# Designing a minibinder against a Peptidase C39-like protein

The target was the Peptidase C39-like protein from *Roseimicrobium gellanilyticum*.

Target sequence: MRRGVRVNSLALAVSLFAFTQCAQKSLGHANVKIPEVSRATQTSPLAFDKPTPIEQQTRHDCGIAALEHAAKLWGVDLSAKLPLELRVQPSSLASLATLAKRHGFEAYVMQAGSEGLDPYKEVNLQLADERPLILLLRFPPSIGGMWSYIRAVQKSPDFHANPSQWQRHFVVLTASSGSHTNGIAQKYTLMDPASGRYRNVGMWWLDLFWRRQDAKYLLIGK

Starting binder sequence: MRELTEVTKDFKEFLLIYMPEEISKVKVEDAKTVEELVEKLKEHKDNPNIGLAFKMLEYFMKNE

A model of the two together, with the target as the first chain:
């Protein structure tokens, strides 16, 4: 994408709420813009160097670890600034957004595809602008549940998972790669707090555990 | 024989990271090839959880 378009998009995130709400209000909400934040690489070289992954410390703090890692990609070290009591309770995207804002970030809880783009095209645009994303994954808590889920998806390509009893997990999506025909990447790089490692996953992974789970993510920026 | 494909590697890592207790009788982390992963799961396919993991592996390999 050209940089001129990006500059207009950055101004759009702040000033357009004041000036264009009347125009978008008259057209409804079909054209709500995706928030734009500064590129991580404009504020820190750490976003280029693939910083050391952050492993979660408890069974509940994958969201906190993901936020710490995403902040590190923006050049901000949160590791000494977040209270330990946050690590013994589960997070939500909303609680992580509030925490990011408290520490000087812009933060937006997003649902990919709500703007009318394909969810993977939306994510790929964010990653091309070097904006890491905190994804909310959900998956069955057992192998039997997983097998049943895979079979249901196989039988119905538009099967919508019902995740009320499913496990929640946060990861940081950092890159996409591989060629694709329609703007959808073949592979994604994520930092997974559950292992403290970067992983490459195929689109089938994100499709099962992210897109079909409402495609929710947190965008943070400075 | 051959290195894990991206799908079989993703599946192996899913088991290790998210379901380690369910597959604890098998050292799947030691499998470096598709054939090793198949053999490790197949050897314990009578275990209900490992049998299902083996079915999932077969499905992913067939539809990869």
């Amino acid at each position: 994408m050209r940089r001129g378009v990006r500059v207009n998009s950055l101004a759009l995130a702040v000033s357009l709420f004041a000036f264009t709400q009347c125009a978008q209000k008259s057209l409804g909400h079909a054209n709500v813009k995706i928030p734009e934040v500064s590129r991580a690489t404009q504020t820190s070289p750490l976003a280029f160097d693939k910083p050391t992954p952050i492993e979660q410390q408890t069974r509940h703090d994958c969201g906190i670890a993901a936020l710490e890692h995403a902040a590190k990609l923006w050049g901000v070290d949160l590791s000494a600034k977040l209270p330990l009591e946050l690590r013994v309770q589960p997070s939500s995207l909303a609680s992580l957004a509030t925490l990011a804002k408290r520490h000087g970030f812009e933060a937006y809880v997003m649902q990919a595809g709500s703007e009318g783009l394909d969810p993977y095209k939306e994510v790929n645009l964010q990653l091309a602008d070097e904006r890491p994303l905190i994804l909310l994954l959900r998956f069955p808590p057992s192998i039997g549940g997983m097998w049943s889920y895979i079979r249901a998806v196989q039988k119905s390509p538009d099967f919508h998972a019902n995740p009320s009893q499913w496990q929640r997990h946060f990861v940081v999506l950092t890159a996409s790669s591989g060629s694709h025909t329609n703007g959808i990447a073949q592979k994604y790089t994520l930092m997974d707090p559950a292992s403290g490692r970067y992983r490459n996953v195929g689109m089938w992974w994100l499709d099962l555990f992210w897109r079909r789970q409402d495609a929710k993510y947190l965008l943070i920026g400075k | 024989m051959r290195e894990l494909t991206e799908v079989t590697k993703d599946f192996k890592e899913f088991l290790l990271i998210y379901m380690p207790e369910e597959i604890s009788k098998v050292k799947v982390e030691d499998a470096k090839t598709v054939e090793e992963l198949v053999e490790k799961l197949k050897e314990h396919k009578d275990n209900p959880n490992i049998g299902l993991a083996f079915k999932m592996l077969e499905y992913f390999m067939k539809n990869e």

Nothing here was measured: all structures and outcomes were computed predictions.

## Round 1

With Glu6→Trp + Glu13→Gln + Glu22→Lys, the binder was predicted to hold the target less tightly. On binder helix 1, Glu6 and Glu13 had formed salt bridges with target Lys187 and Arg199, respectively. Trp6 instead lay against target Asn200, Val201 and Trp204, while Gln13 found no lasting partner. On helix 2, Lys22 lost the glutamate's contact with target Ile143. Removing acids that faced basic residues may have cost more than the tryptophan supplied. The starting design remained the baseline.

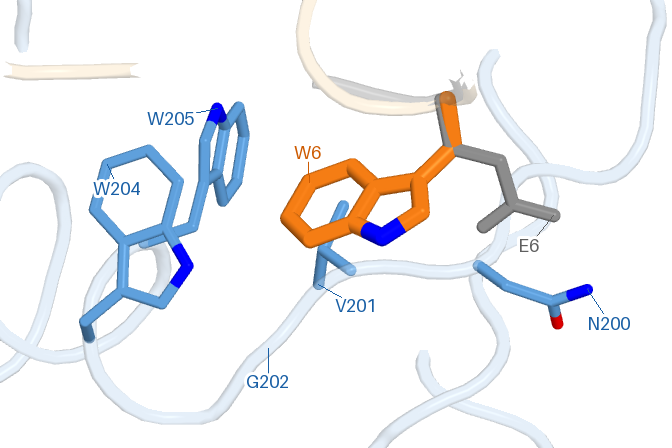
Glu6→Trp near target Asn200, Val201 and Trp204, with the old binder laid onto the new pose (old side chain gray, new one orange, target residues blue). Only one of the repeated predictions is pictured each time, with dashes for its possible hydrogen bonds; the text counts only contacts that most of the models share.

## Round 2

The variant Asp10→Leu + Ile17→Gln showed a gain in predicted affinity. On helix 1, Asp10 had hydrogen-bonded to target Trp204 and the backbone of Gly202. The binder shifted, and Leu10 settled against target Arg199 and Trp205. Position 17 left target Ala194, Ser195 and Arg199 to touch Asn8 and hydrogen-bond to Gln167. Leucine plausibly suited the aromatic surface and glutamine its more polar surroundings, though neither was tested alone. Both entered the baseline.

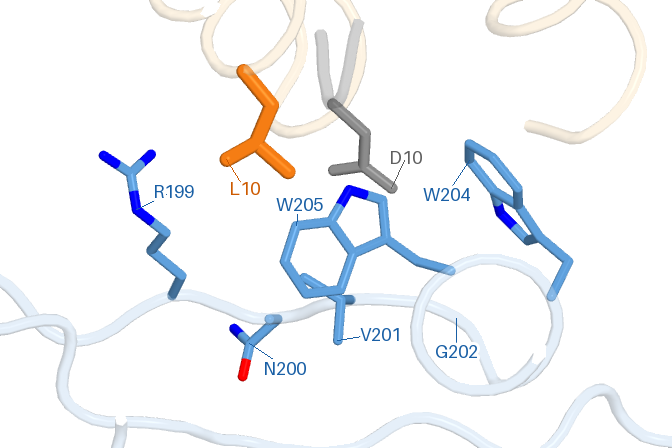
Asp10→Leu beside target Arg199, Gly202, Trp204 and Trp205.

## Round 3

Leu10→Asp + Gln17→Ile + Asn63→Lys was predicted to disfavor complex formation strongly, and was dropped. The two reversions recovered much of their original contact but gave up those of Leu10 and Gln17. On helix 4, Asn63 had rested against target Trp204, with a backbone hydrogen bond, whereas Lys63 made no stable contact. Undoing round 2 probably explained part of the loss, and position 63 may have added to it.

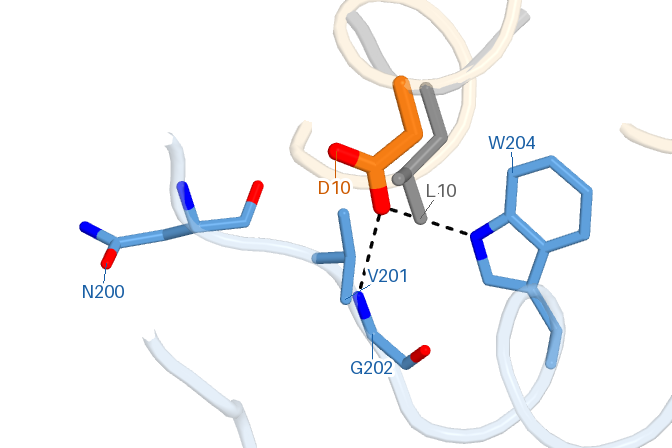
Leu10→Asp near target Gly202 and Trp204, with the old binder laid onto the new pose.

## Round 4

Relative to the baseline, Val7→Asp + Lys12→Met + Tyr59→Asn made a better predicted binder. On helix 1, Val7 had simply leaned on target Trp204. Asp7 kept that contact, hydrogen-bonded to the same residue and formed a salt bridge with target Lys187. A carboxylate can pair with both a lysine's charge and an indole NH, which may explain its fit here.

On helix 4, Tyr59 had lain against target Ile150, Gln154 and Trp204, while the smaller Asn59 touched target Trp147 and hydrogen-bonded to Gln154. Position 12 stayed off the interface. In the shifted pose, binder Leu10 and Phe11 both reached target Trp204, and Phe11 also met target Ile150. All three changes were carried forward.

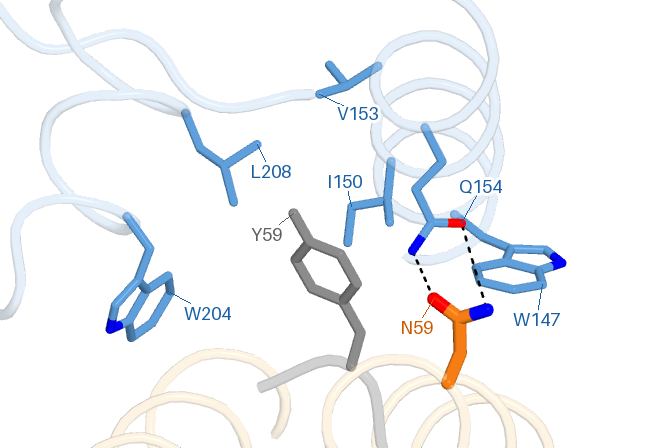
Tyr59→Asn among target Trp147, Ile150, Gln154 and Trp204.

## Round 5

Next came Ala31→Phe + Asn47→Asp, and predicted affinity worsened. Both positions lay in binder loops, without lasting target contact before or after. The pose moved and binder Leu10 parted from target Trp204, but the contacts did not reveal why. The baseline stood.

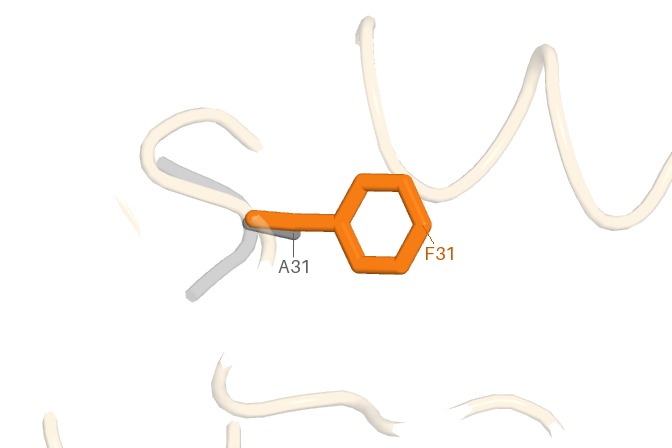
Ala31→Phe, with no target residue close enough to draw.

## Round 6

With Asp7→Val + Asn59→Tyr, the binder was expected to bind far less tightly. Val7 touched target Val201 and Trp204 but could form neither the salt bridge nor the hydrogen bond of Asp7. Tyr59 lay against target Ile150 and Gln154 without the asparagine's hydrogen bond. New nonpolar contacts from binder Phe11, Met56 and Phe60 did not compensate. Because this rejected variant still carried Met12, the gain in round 4 probably came from Asp7, Asn59 or both.

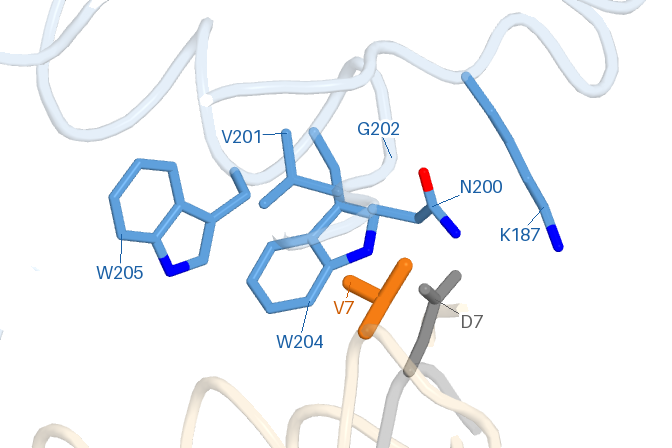
Asp7→Val near target Lys187, Val201 and Trp204.

## Round 7

The variant Asp7→Tyr + Phe14→Leu + Met19→Ile showed a large loss in predicted affinity and was discarded. It could not be placed reliably on the target, so only the old contacts offered clues. Tyrosine removed the charge facing target Lys187, and leucine shrank the helix 1 side chain that had nestled among target Phe139, Met146 and Phe209. Loop residue Met19 had only grazed target Ile143. The first two changes seemed the likelier causes, but were not separated.

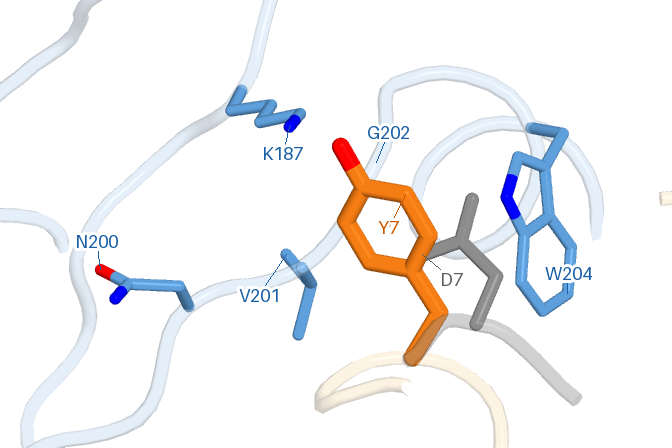
Asp7→Tyr near target Lys187, Gly202 and Trp204.

## Round 8

Asn49→Asp + Ala53→Ile likely disfavored complex formation, according to the prediction. Both helix 4 positions faced target Ile143. Asp49 kept that contact and Ile53 firmed up a marginal one, while binder Leu15 joined them and Leu10 lost target Trp204. A charge beside a nonpolar residue, or extra bulk that nudged the binder, could have been responsible. Neither change was kept.

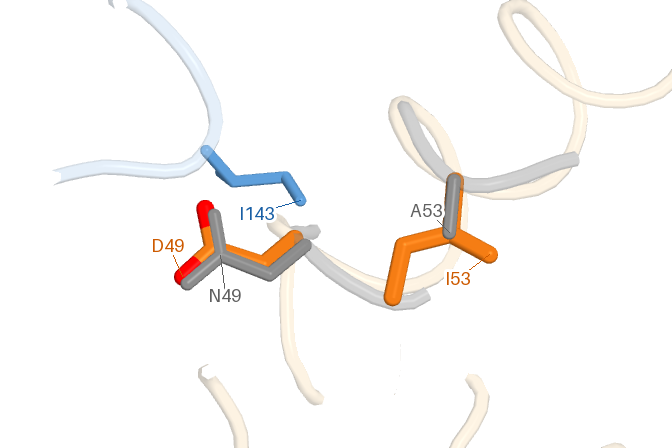
Asn49→Asp + Ala53→Ile around target Ile143, with the old binder laid onto the new pose.

## Round 9

After Glu29→Asp + Lys40→Arg, predicted affinity stayed about the same. Binder position 29, in a loop, and position 40, on helix 3, had no persistent target partner in either form. Both changes preserved charge, consistent with their small effect despite a shift in pose. The baseline was retained.

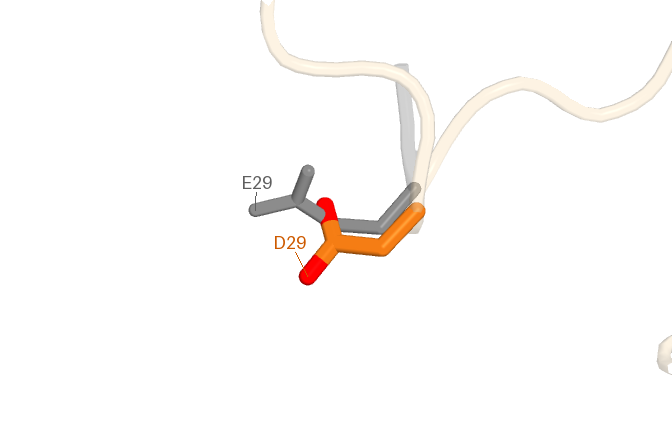
Glu29→Asp, with the old binder laid onto the new pose and no target residue near enough to draw.

## Round 10

With Asp7→Tyr + Glu13→Gln, modelled binding was far weaker, and no trustworthy pose emerged. The pair removed two acids from helix 1: Asp7 had engaged target Lys187 and Trp204, whereas Glu13 had only brushed target Arg199 in this baseline. Tyr7 had also appeared in round 7, making it the stronger suspect, though again it was not alone. The variant was set aside.

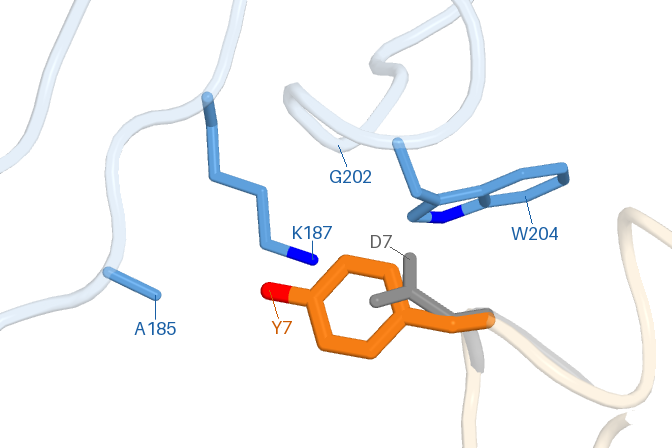
Asp7→Tyr near target Lys187 and Trp204, with the variant laid onto the earlier design's pose.

## Round 11

The variant Asp7→Val + Tyr18→Ile + Asn59→Ile lost predicted affinity and was not adopted. On helix 1, Tyr18 had hydrogen-bonded to the backbone of target Pro140 and stretched along Pro140 to Ile143 and Met146. Ile18 reached only target Ser142 and Ile143. Val7 traded the aspartate's polar bonds for contact with target Val201 and Trp205, and Ile59 touched target Trp147, Ile150 and Gln154 without a hydrogen bond. The loss was milder than in round 6, hinting that isoleucine might be tolerated better than tyrosine at binder position 59, although Ile18 clouded the comparison.

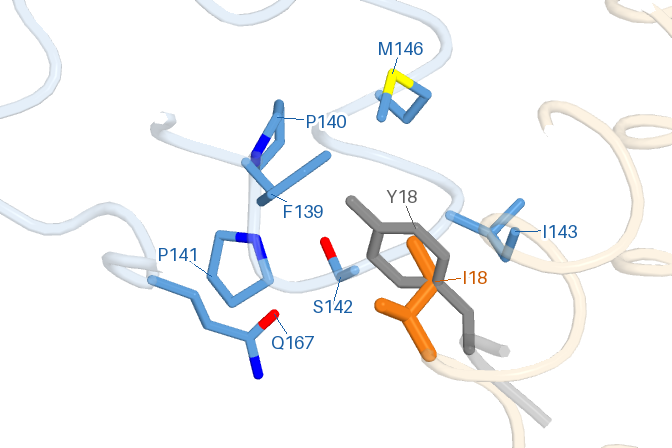
Tyr18→Ile beside target Pro140, Ser142, Ile143 and Met146.

## Round 12

Asp7→Val + Ser24→Ala + Asn59→Tyr was computed to disfavor complex formation strongly. As in round 6, the binder lost its salt bridge to target Lys187 and its hydrogen bonds to target Trp204 and Gln154. Position 24, on helix 2, stayed clear of the interface and offered no evident rescue. The baseline was unchanged.

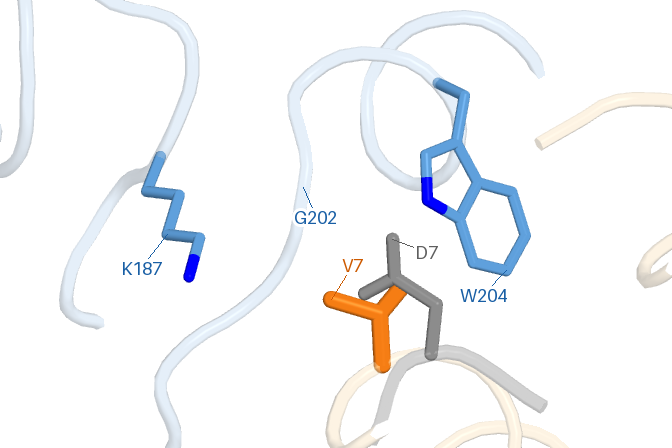
Asp7→Val beside target Lys187, Gly202 and Trp204.

## Round 13

Compared with the baseline, Asp30→Glu + Ala31→Phe gave a better predicted binder, and both changes were carried forward. The pose shifted, but neither loop position made lasting target contact before or after, so the contacts did not explain the gain. Phe31 had accompanied a loss in round 5, alongside Asp47, and could not be called favorable on its own.

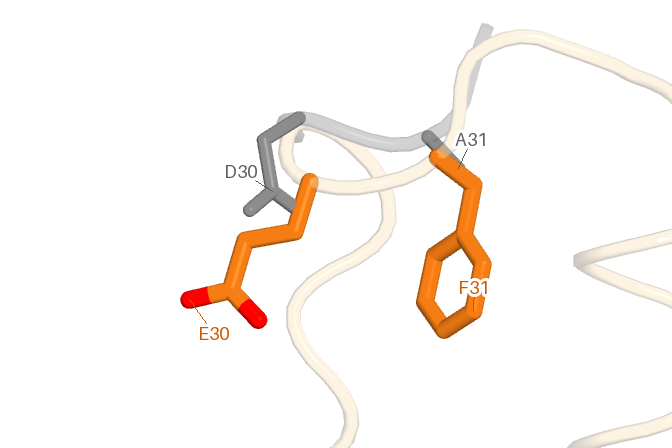
Asp30→Glu + Ala31→Phe, with no target residue close enough to draw.

## Round 14

This round tried Asp7→Ile + Asn59→Tyr, and predicted affinity fell sharply. Ile7 still touched target Trp204 but made no polar bond to it or to Lys187. Tyr59 again gave up target Trp147 and the hydrogen bond to Gln154. Binder Leu10, Phe11 and Phe14 also lost target Trp204, Ile150 and Phe209, respectively. Alongside Tyr59, isoleucine seemed no more able than valine to replace the aspartate. The pair was rejected.

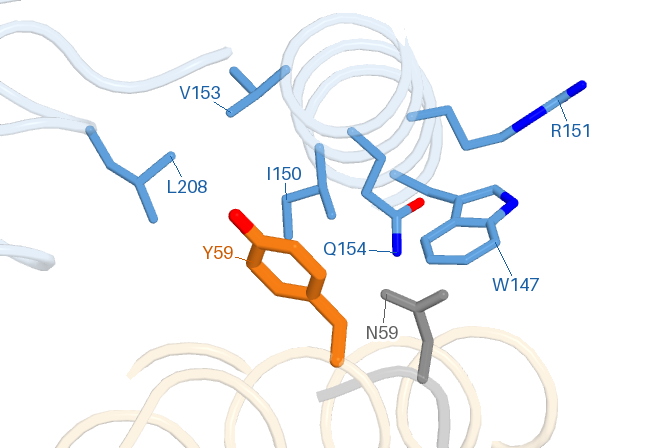
Asn59→Tyr among target Trp147, Ile150 and Gln154.

## Round 15

With Phe11→His + Glu21→Asp, the binder was predicted to bind far less tightly, and its placement became uncertain. Phe11, on helix 1, had lain against target Ile150 and Trp204, while Glu21, on helix 2, had scarcely reached target Arg6. Putting a smaller, more polar ring on that hydrophobic patch was the more plausible cause, although it was not isolated. The baseline stood.

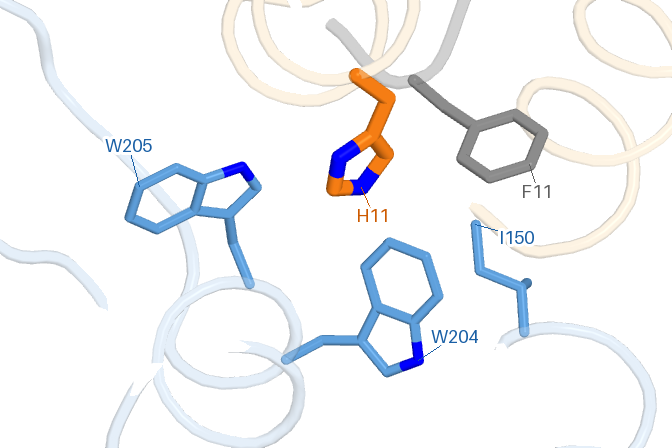
Phe11→His near target Ile150, Trp204 and Trp205.

## Round 16

The variant Leu10→Ile + Glu21→Met showed essentially no change in predicted affinity. Ile10 kept the leucine's contacts with target Val201 and Trp204 but not Trp205, and Met21 lost a faint contact with target Arg6. Binder position 10 thus appeared to accept either branched hydrophobic side chain. The baseline kept Leu10 and Glu21.

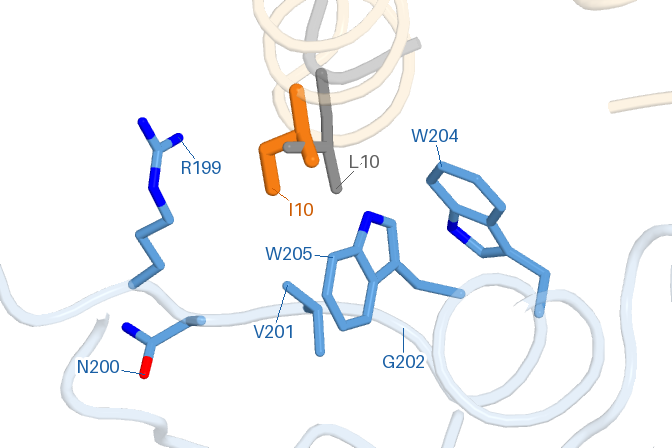
Leu10→Ile beside target Val201, Trp204 and Trp205.

## Round 17

Asp7→Met + Lys55→Val was expected to hinder complex formation greatly, and was dropped. Met7 touched target Gly202 in place of Lys187 and Trp204, and binder Leu10 also slipped off target Trp204. On helix 4, Val55 preserved the lysine's contact with target Trp147. The contacts therefore pointed again to the missing aspartate, though valine's weak preference for helices might have contributed.

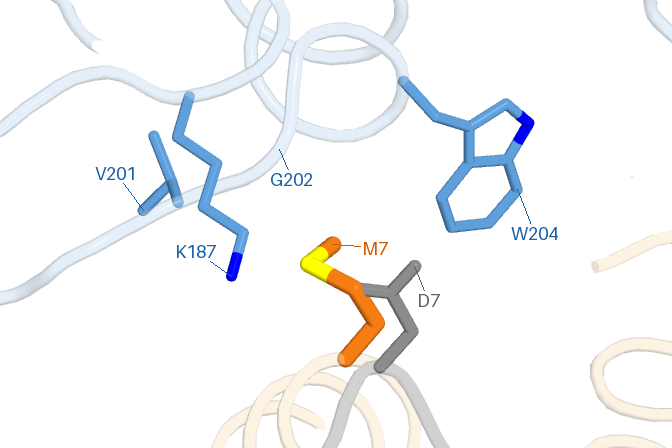
Asp7→Met near target Lys187, Gly202 and Trp204.

## Round 18

Relative to the baseline, Tyr18→Phe + Asn59→Lys made a much poorer predicted binder. Lacking the hydroxyl, Phe18 lost the hydrogen bond to the backbone of target Pro140, and it no longer reached Met146. Lys59 still touched target Trp147 and hydrogen-bonded to Gln154, adding contact with Ile150. The pose shifted, however, and binder Asp7 came away from target Trp204. Either the missing hydroxyl or the longer, charged lysine could have caused the loss. Neither change was kept.

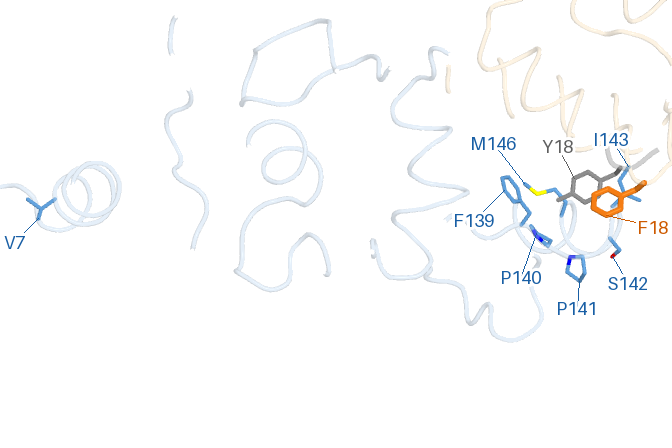
Tyr18→Phe beside target Pro140, Pro141, Ile143 and Met146.

## The final design and what the target wanted

The best design came from round 13 and was predicted to bind far better than the start. It carried Val7→Asp + Asp10→Leu + Lys12→Met + Ile17→Gln + Asp30→Glu + Ala31→Phe + Tyr59→Asn, and its interface was modelled with confidence.

Final binder sequence: MRELTEDTKLFMEFLLQYMPEEISKVKVEEFKTVEELVEKLKEHKDNPNIGLAFKMLENFMKNE

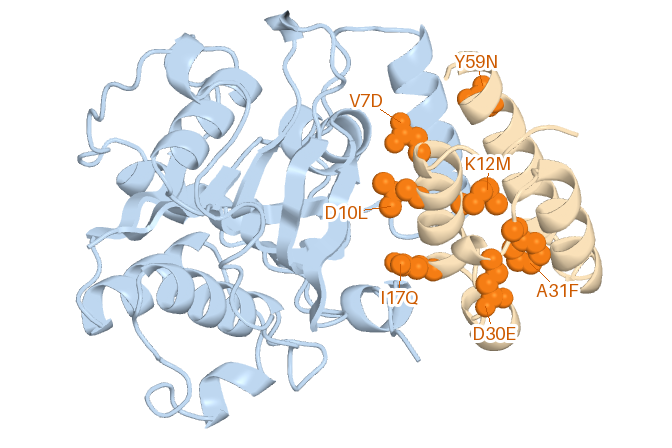
The final complex, with the target pale blue, the binder pale orange and the side chains that differ from the start as orange spheres.

The predictions favored a hydrophobic interface built from binder helices 1 and 4 and supported by specific polar bonds. Since changes always came in groups, the preferences of single positions remained inferences.

On helix 1, they favored aspartate at position 7, facing target Lys187 and Trp204, and leucine or isoleucine at 10, against target Val201 and Trp204. Phenylalanine suited position 11, against target Ile150 and Trp204, and position 14, among target Phe139, Met146 and Phe209. Tyrosine at 18 offered both a ring and a hydrogen bond to the target loop at Pro140. In the final model, binder Glu13 also paired with target Arg199, and binder Gln17 bonded to the backbone of target Val5.

On helix 4, the predictions favored a small polar asparagine at 59, touching target Trp147 and bonding to Gln154. Binder Asn49, Leu52, Lys55 and Met56 together covered target Ile143, Met146 and Trp147, while binder Phe60 met target Trp204.

The choices to avoid, judging by the disfavored variants, were nonpolar or aromatic residues at binder position 7, bulkier residues at 59, loss of the phenylalanines at 11 and 14 or the hydroxyl at 18, and added charge and bulk at 49 and 53. Overall, the predictions favored keeping the polar bonds at 7, 18 and 59 over trading them for more hydrophobic contact.